# Side-chain swaps in a minibinder against antibiotic biosynthesis monooxygenase

The target is antibiotic biosynthesis monooxygenase from Denitrobaculum tricleocarpae.

Target sequence: MRLLGFVCWDSDIGKSPPVIQVIYRWEVSPENREAFLAAWEKTTKAIREETKGARGSFCITSVDRPTEVLTVAKWDELGQWQAFVTTAKSDSMKRMHALGKQISYDAYEEIANFTV

Starting binder: GVRRLLRRIHRLRQRLRGTRDPREARRLRRELRRLYERLDRLPEDPRARREIQEVIAGNPEQRQDYSDGIYNVDNEFGLSPQ

This is the structural model for those sequences.
Amino acid sequence: MRLLGFVCWDSDIGKSPPVIQVIYRWEVSPENREAFLAAWEKTTKAIREETKGARGSFCITSVDRPTEVLTVAKWDELGQWQAFVTTAKSDSMKRMHALGKQISYDAYEEIANFTV
Amino acid sequence: GVRRLLRRIHRLRQRLRGTRDPREARRLRRELRRLYERLDRLPEDPRARREIQEVIAGNPEQRQDYSDGIYNVDNEFGLSPQ
């Protein structure tokens, strides 16, 4: 009677804990945008591959204000992002800071998401 | 400590924004470079890492000063046509 002891667990998992979204606000001049994006791509790929809890990021620009850039990073837990911030900046991250001015950043709990 | 270093960085950045004297600006930038180089090595020290985490979780202005580095100072100075 092995079937009596077998239970599929995956279908019963409820919602995961809230993911963390960290929003970085940047000013990037148009002549630096291509280089900034290249440095950001290298940075975000390295973080996702090497850092516990990092789930990648995306980069968006304002349709009306061409120098405004947001980079939005997804993390499993707030503490993992906080630990990451205590590590030394990589060369590609330093290059992002040389190509754009980081205005601010804030961490948010993602409490709902109905996007596809 | 990390907070004292950041307070000194904040003061020097304010002076750099306000100065119109090129010799003072060069002097302030050199000192800021030294302070940011010191700041960049603080994560190697476990005691400093804890304090850095407190800074990141706290005041937005102070955490931004921590995250900047000399490159943001150079960009702010060079990209601000005053």
């Amino acid at each position: 009677m092995r079937l009596l002891g077998f239970v599929c667990w995956d279908s019963d998992i409820g919602k995961s804990p809230p993911v963390i979204q960290v929003i970085y606000r940047w000013e990037v001049s148009p002549e630096n945008r291509e280089a900034f994006l290249a440095a950001w791509e290298k940075t975000t790929k390295a973080i996702r591959e090497e850092t516990k809890g990092a789930r990648g990021s995306f980069c968006i620009t304002s349709v009306d204000r061409p120098t405004e850039v947001l980079t939005v990073a997804k993390w499993d837990e707030l503490g993992q992002w906080q630990a990451f911030v205590t590590t030394a900046k990589s060369d590609s991250m330093k290059r992002m800071h040389a190509l754009g001015k980081q205005i601010s950043y804030d961490a948010y709990e993602e409490i709902a998401n109905f996007t596809v | 400590g990390v907070r004292r270093l950041l307070r000194r960085i904040h003061r020097l950045r304010q002076r750099l924004r306000g100065t119109r004297d090129p010799r003072e600006a060069r002097r302030l930038r050199r000192e800021l470079r030294r302070l940011y180089e010191r700041l960049d090595r603080l994560p190697e020290d476990p005691r400093a890492r804890r304090e850095i985490q407190e800074v990141i979780a706290g005041n937005p202005e102070q955490r931004q000063d921590y995250s900047d580095g000399i490159y943001n100072v150079d960009n702010e100075f060079g990209l601000s046509p005053q």

Every structure and binding outcome here is computed, and none comes from measurement.

## D40E/S67T/E76Q

D40E/S67T/E76Q is likely to be beneficial for binding, relative to the starting design. In the binder's fourth helix, Ser67 hydrogen-bonds to and packs against target Tyr105. Threonine keeps both interactions and adds a methyl group, although a backbone hydrogen bond to target Lys89 disappears. Binder position 40 has no steady contact before or after, and position 76 loses a faint touch on target Lys101.

The whole binder also shifts. Its Gln53 and Tyr66 reach target Thr86 and its Ile70 meets Lys89, while Ile56 leaves target Trp81 and Val85 and Gln64 loses a hydrogen bond. No single swap can take the credit. This mutant becomes the working design.

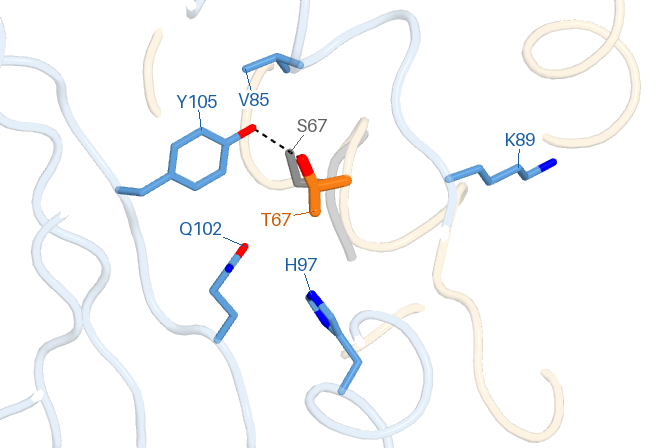
S67T near target Lys89 and Tyr105, with the old side chain in gray, the new one in orange and target residues in blue. In every panel, a dashed line is a polar contact in that particular model; the text goes by what most predictions agree on, which may be fewer bonds.

## A57I

Incorporating A57I is predicted to boost affinity. Ala57, in the binder's third helix, only grazes target Gln82, whereas isoleucine packs against both Gln82 and Leu78. The larger nonpolar side chain probably covers helical surface that alanine leaves exposed. Binder Ile56 also returns to Trp81 and Val85, and Gln53 trades its hydrogen bond to Thr86 for one from its own backbone to Gln82. Binder Tyr66 and Val73 lose their packing on Thr86 and His97, respectively. The swap is carried forward.

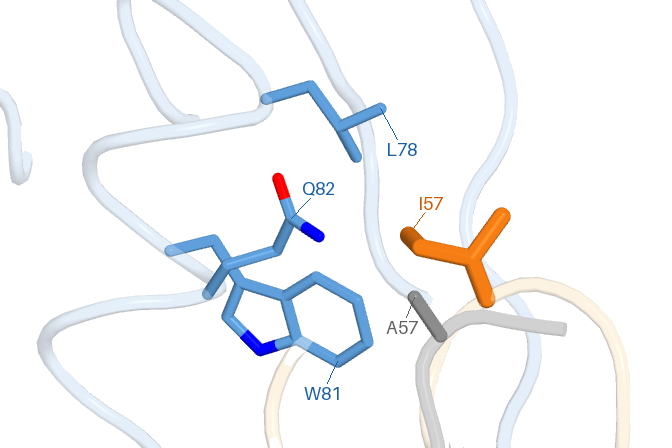
A57I beside target Leu78, Trp81 and Gln82.

## Q53M/R63S/T67A

Against the working design, Q53M/R63S/T67A is predicted to make a far poorer binder. The mutant cannot be placed reliably on the target, so only the old contacts offer clues. Binder Arg63 hydrogen-bonds to the backbone of Tyr105, packs against that residue and forms a salt bridge with Asp106, on a target strand. Serine lacks both the reach and the charge. Alanine removes the hydroxyl that binder Thr67 offers Tyr105, while methionine could in principle keep the backbone bond from position 53 to Gln82. Weakening two neighbors of Tyr105 at once is a plausible cause.

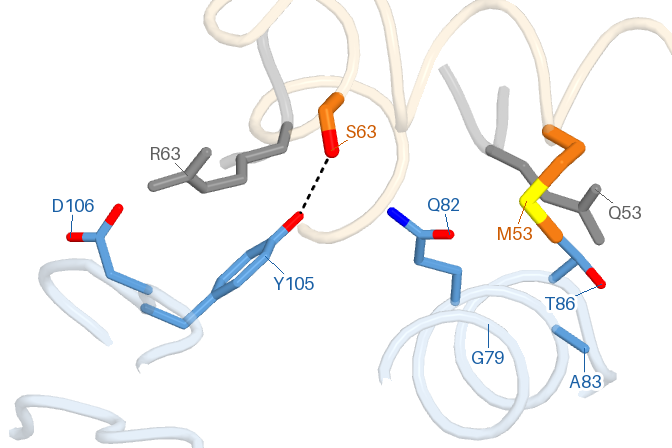
Q53M and R63S with target Gln82, Thr86, Tyr105 and Asp106.

## I57L/R63F/L79I

I57L/R63F/L79I is likely to be highly detrimental to binding, and no dependable complex emerges. Leucine remains nonpolar but changes the shape that binder Ile57 presents to target Leu78 and Gln82. Phenylalanine at 63 might pack against Tyr105, yet its ring cannot replace arginine's hydrogen bonding or salt bridge. Binder Leu79 lies in a loop without steady target contact. Losing arginine is again a suspect, though it is not tested alone.

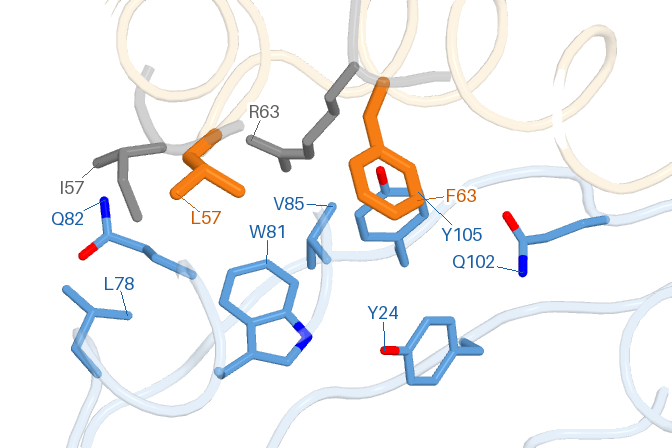
R63F and I57L, laid onto the earlier design's pose, with target Leu78, Gln82 and Tyr105.

## E40A

Incorporating E40A is expected to leave affinity about the same. In the working design, Glu40 of the second helix now forms a salt bridge with target Lys89, while alanine makes no steady contact. The bridge therefore seems dispensable, perhaps because water competes well for charges on a surface loop. The working design keeps Glu40.

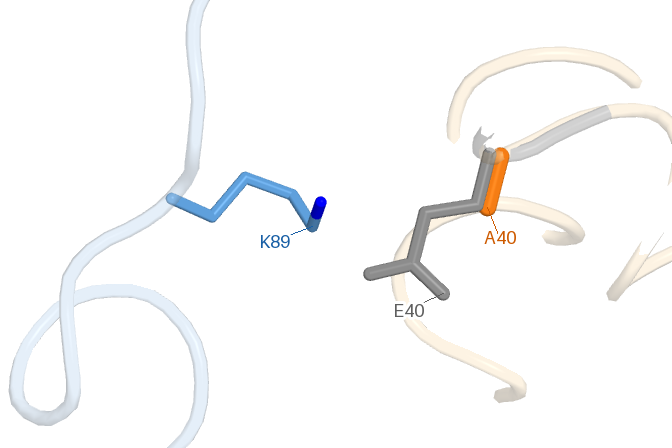
E40A and target Lys89.

## E40R/I52V/Y66Q

E40R/I52V/Y66Q is predicted to leave a much poorer binder, with no well-defined position on the target. Arginine at 40 could repel target Lys89, a different matter from simply removing the bridge. Valine shortens binder Ile52, which packs against target Thr86. Glutamine removes the ring of binder Tyr66, which here only brushes Val85 and Thr86. This mutant cannot distinguish among these effects.

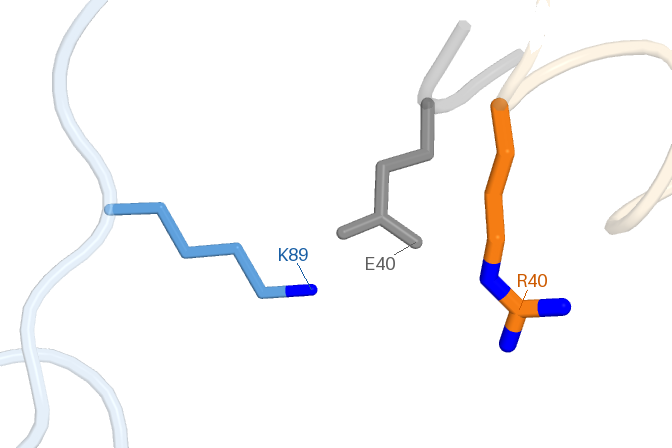
E40R, laid onto the earlier design's pose, with target Lys89.

## E40D/R63Q/Y71W

Relative to the working design, E40D/R63Q/Y71W is likely to harm binding severely, and its placement is uncertain. Aspartate shortens binder residue 40, whose bridge already appears optional. Glutamine at 63 can still hydrogen-bond but has no charge to pair with target Asp106. Binder Tyr71 packs among target Lys89, Met93, Lys94 and His97, where tryptophan's larger ring system may not fit. The latter two swaps are the more plausible causes.

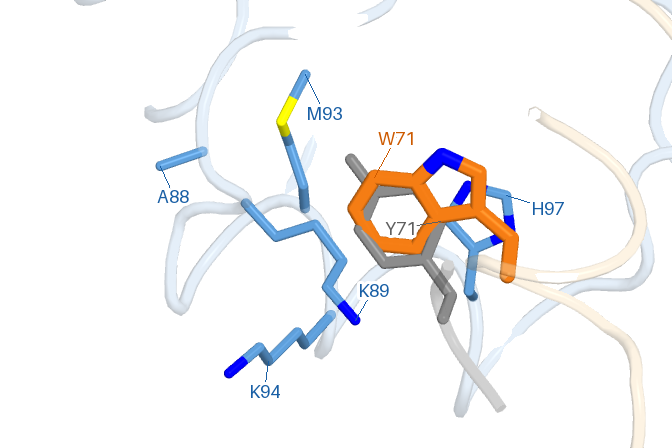
Y71W among target Lys89, Met93, Lys94 and His97.

## I52L/L79H

Incorporating I52L/L79H is predicted to raise affinity. Leucine packs against target Thr86 as isoleucine does, and binder position 79 makes no steady contact with either side chain. The differences appear elsewhere: binder Tyr66 gains a hydrogen bond to the Thr86 backbone and Val73 packs on His97 again, while Arg49 leaves Thr86 and Ile70 loses a backbone bond to Lys89. Leucine's different branching, or its greater preference for helices, may help the binder settle, but the contacts do not establish which swap matters. Both join the working design.

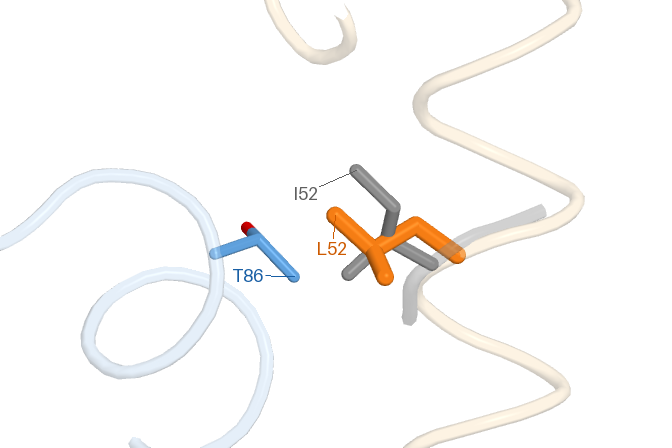
I52L beside target Thr86.

## I56F/Q64R/Y71T

Against the new working design, I56F/Q64R/Y71T is predicted to give a far weaker binder that has no credible bound arrangement. All three swaps alter interface residues. Phenylalanine may crowd target Trp81 and Val85, where binder Ile56 packs. Arginine adds length and charge where binder Gln64 hydrogen-bonds to Gln102 and packs against it and Tyr105. Threonine is probably too small to cover the Lys89-to-His97 patch as Tyr71 does. Any of these could contribute.

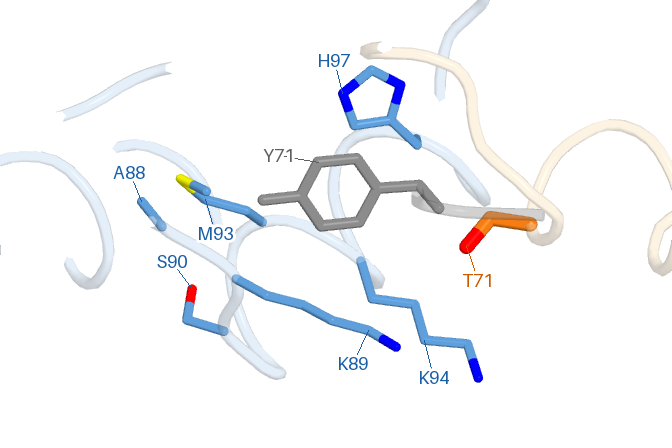
Y71T, laid onto the earlier design's pose, with target Lys89, Met93, Lys94 and His97.

## L52K/Q64E/I70A

L52K/Q64E/I70A is likely to be very damaging to binding, and the mutant finds no reliable seat on the target. Lysine brings a charge to the packing contact between binder Leu52 and target Thr86. Glutamate retains the size of binder Gln64 but replaces its amide with a negative group that cannot ordinarily donate a hydrogen bond near Gln102. Alanine removes most of the side chain that binder Ile70 rests against Lys89. Their separate costs are unknown.

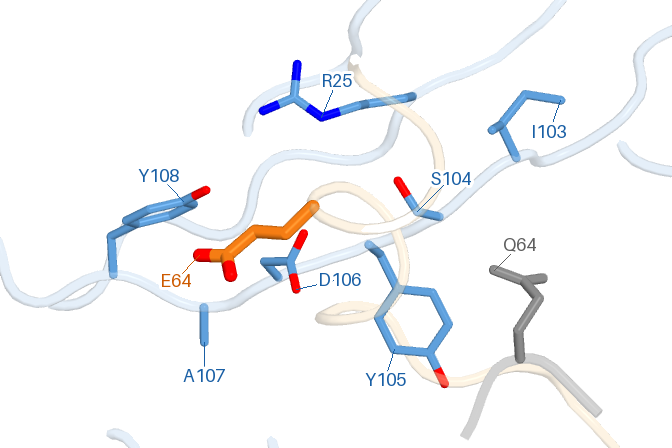
Q64E, laid onto the earlier design's pose, with target Arg25, Ser104, Tyr105 and Asp106.

## Q64R/Y66F

Incorporating Q64R/Y66F is expected to reduce affinity sharply, leaving no trustworthy model of the complex. Arginine again replaces the binder amide that meets target Gln102. Phenylalanine preserves the ring of binder Tyr66 but lacks the hydroxyl needed for its bond to the Thr86 backbone. Two polar contacts are thus at risk together.

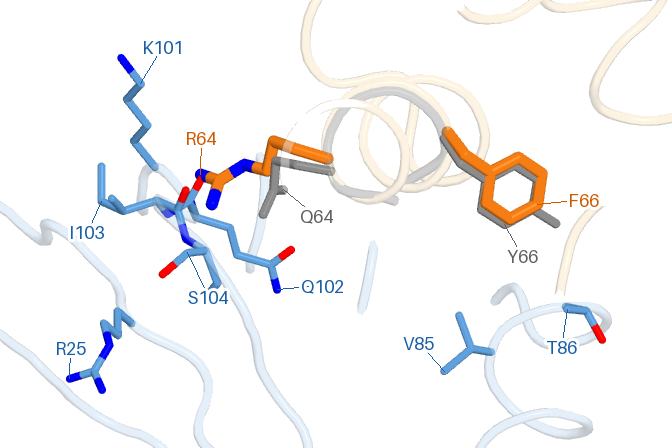
Q64R and Y66F, laid onto the earlier design's pose, with target Val85, Thr86 and Gln102.

## Q53V/Y66K

Q53V/Y66K is predicted to make a much poorer binder than the working design, with its docking unresolved. Binder Gln53 bonds to target Gln82 through its backbone, which valine also has, although valine suits a helix less well. Lysine at 66 can donate a hydrogen bond, but its flexible, charged chain may be a poor substitute for tyrosine's rigid reach toward Thr86.

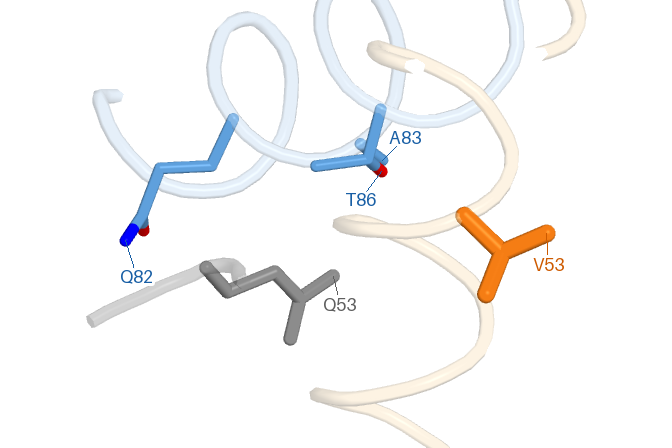
Q53V, laid onto the earlier design's pose, with target Gln82, Ala83 and Thr86.

## Q64Y/V73I

Q64Y/V73I is likely to be strongly unfavorable for binding, and no convincing complex forms in the prediction. Tyrosine puts a bulky ring where binder Gln64 fits against target Gln102 and Tyr105. Isoleucine adds just one carbon to Val73, a binder loop residue resting on His97. The more drastic swap at 64 is the likelier cause, consistent with the arginine and glutamate mutants, although each carries other changes.

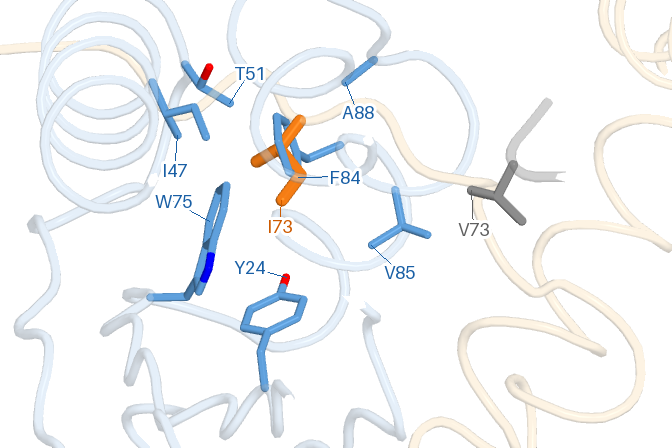
V73I, laid onto the earlier design's pose, with target residues including Phe84, Val85 and Ala88.

## T67N/Q76E

Incorporating T67N/Q76E is predicted to cut affinity greatly, and the binding position becomes doubtful. Asparagine may not reproduce the compact hydrogen bond and packing of binder Thr67 against target Tyr105. Binder Gln76 by now packs on Ala98 and hydrogen-bonds to its backbone, a bond that glutamate may not sustain. Since the starting design has a defined interface with Glu76, suspicion leans toward position 67.

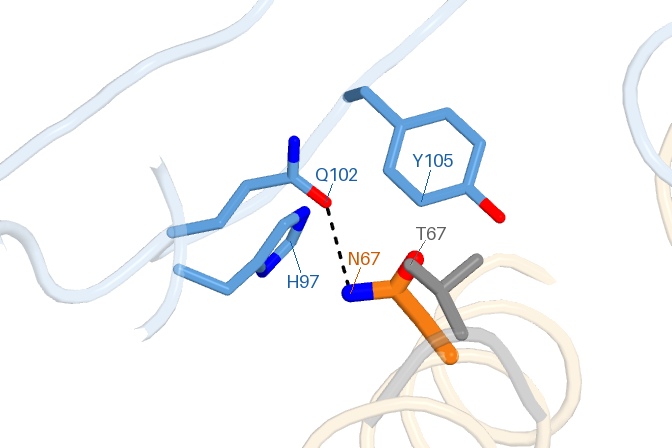
T67N with target His97, Gln102 and Tyr105.

## Y66Q

Against the working design, Y66Q is predicted to leave a far poorer binder, again without a reliable placement. Here a single swap is responsible. Glutamine can hydrogen-bond, but it is shorter and more flexible than binder Tyr66 and may miss the target's Thr86 backbone. A need for both ring and hydroxyl would fit the phenylalanine and lysine mutants too. The earlier mutant containing Y66Q fares badly before this bond exists, so tyrosine may also help shape the binder itself.

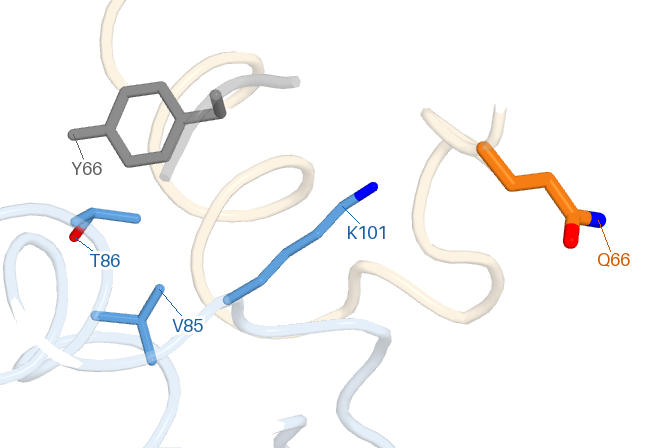
Y66Q, laid onto the earlier design's pose, with target Val85, Thr86 and Lys101.

## E40H/Q53R/Q76L

E40H/Q53R/Q76L is likely to be roughly neutral for binding. Histidine at binder position 40 gives up the bridge to target Lys89, echoing E40A, and leucine at 76 loses the contacts with Ala98. Arginine at 53 keeps the backbone bond to Gln82 and adds packing against it. Either the lost contacts matter little or the new packing offsets them. The working design is unchanged.

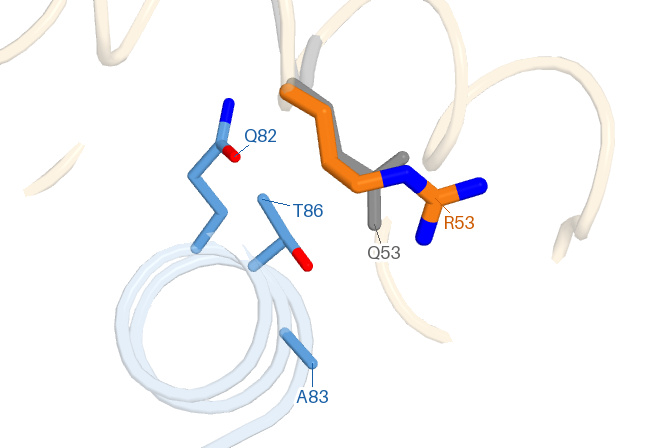
Q53R beside target Gln82, Ala83 and Thr86.

## What the predictions favor

The best design carries D40E/I52L/A57I/S67T/E76Q/L79H. It is predicted to bind far better than the starting design, and its interface is modelled with confidence.

Final binder: GVRRLLRRIHRLRQRLRGTRDPREARRLRRELRRLYERLERLPEDPRARRELQEVIIGNPEQRQDYTDGIYNVDNQFGHSPQ

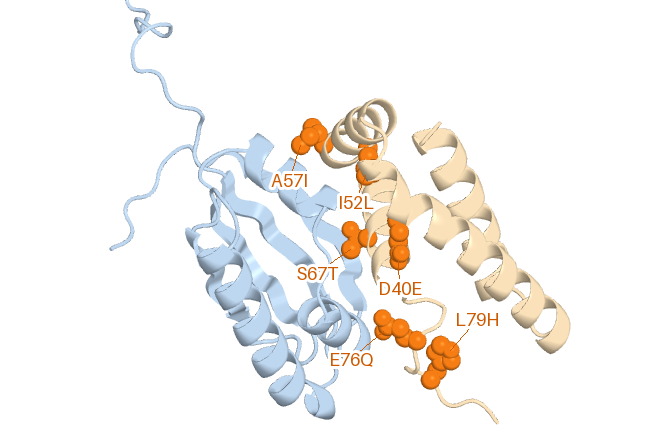
The final complex, with the target in pale blue, the binder in pale orange and side chains that differ from the start as orange spheres.

Along the target helix bearing Leu78, Trp81, Gln82, Val85 and Thr86, the predictions favor branched nonpolar side chains: binder Leu52, Ile56 and Ile57. Enlarging Ala57 to isoleucine is the one gain traced to a single swap. Tyrosine at binder position 66, bonded to the Thr86 backbone, is the most directly supported residue to preserve.

At the target strand bearing Gln102, Tyr105 and Asp106, the models favor a long positive side chain at binder position 63, a neutral amide at 64 and a small hydroxyl-bearing residue at 67. Binder Ile70, Tyr71 and Val73 supply packing across target Lys89, Met93, Lys94 and His97. Evidence for these positions comes from combined swaps, so each preference is tentative.

Binder positions 40, 53 and 76 tolerate some substitutions with little predicted change. The swaps to avoid are those that replace Tyr66, strip the charge from Arg63, add charge or bulk at Gln64, or greatly alter the size of the side chains packed against the target.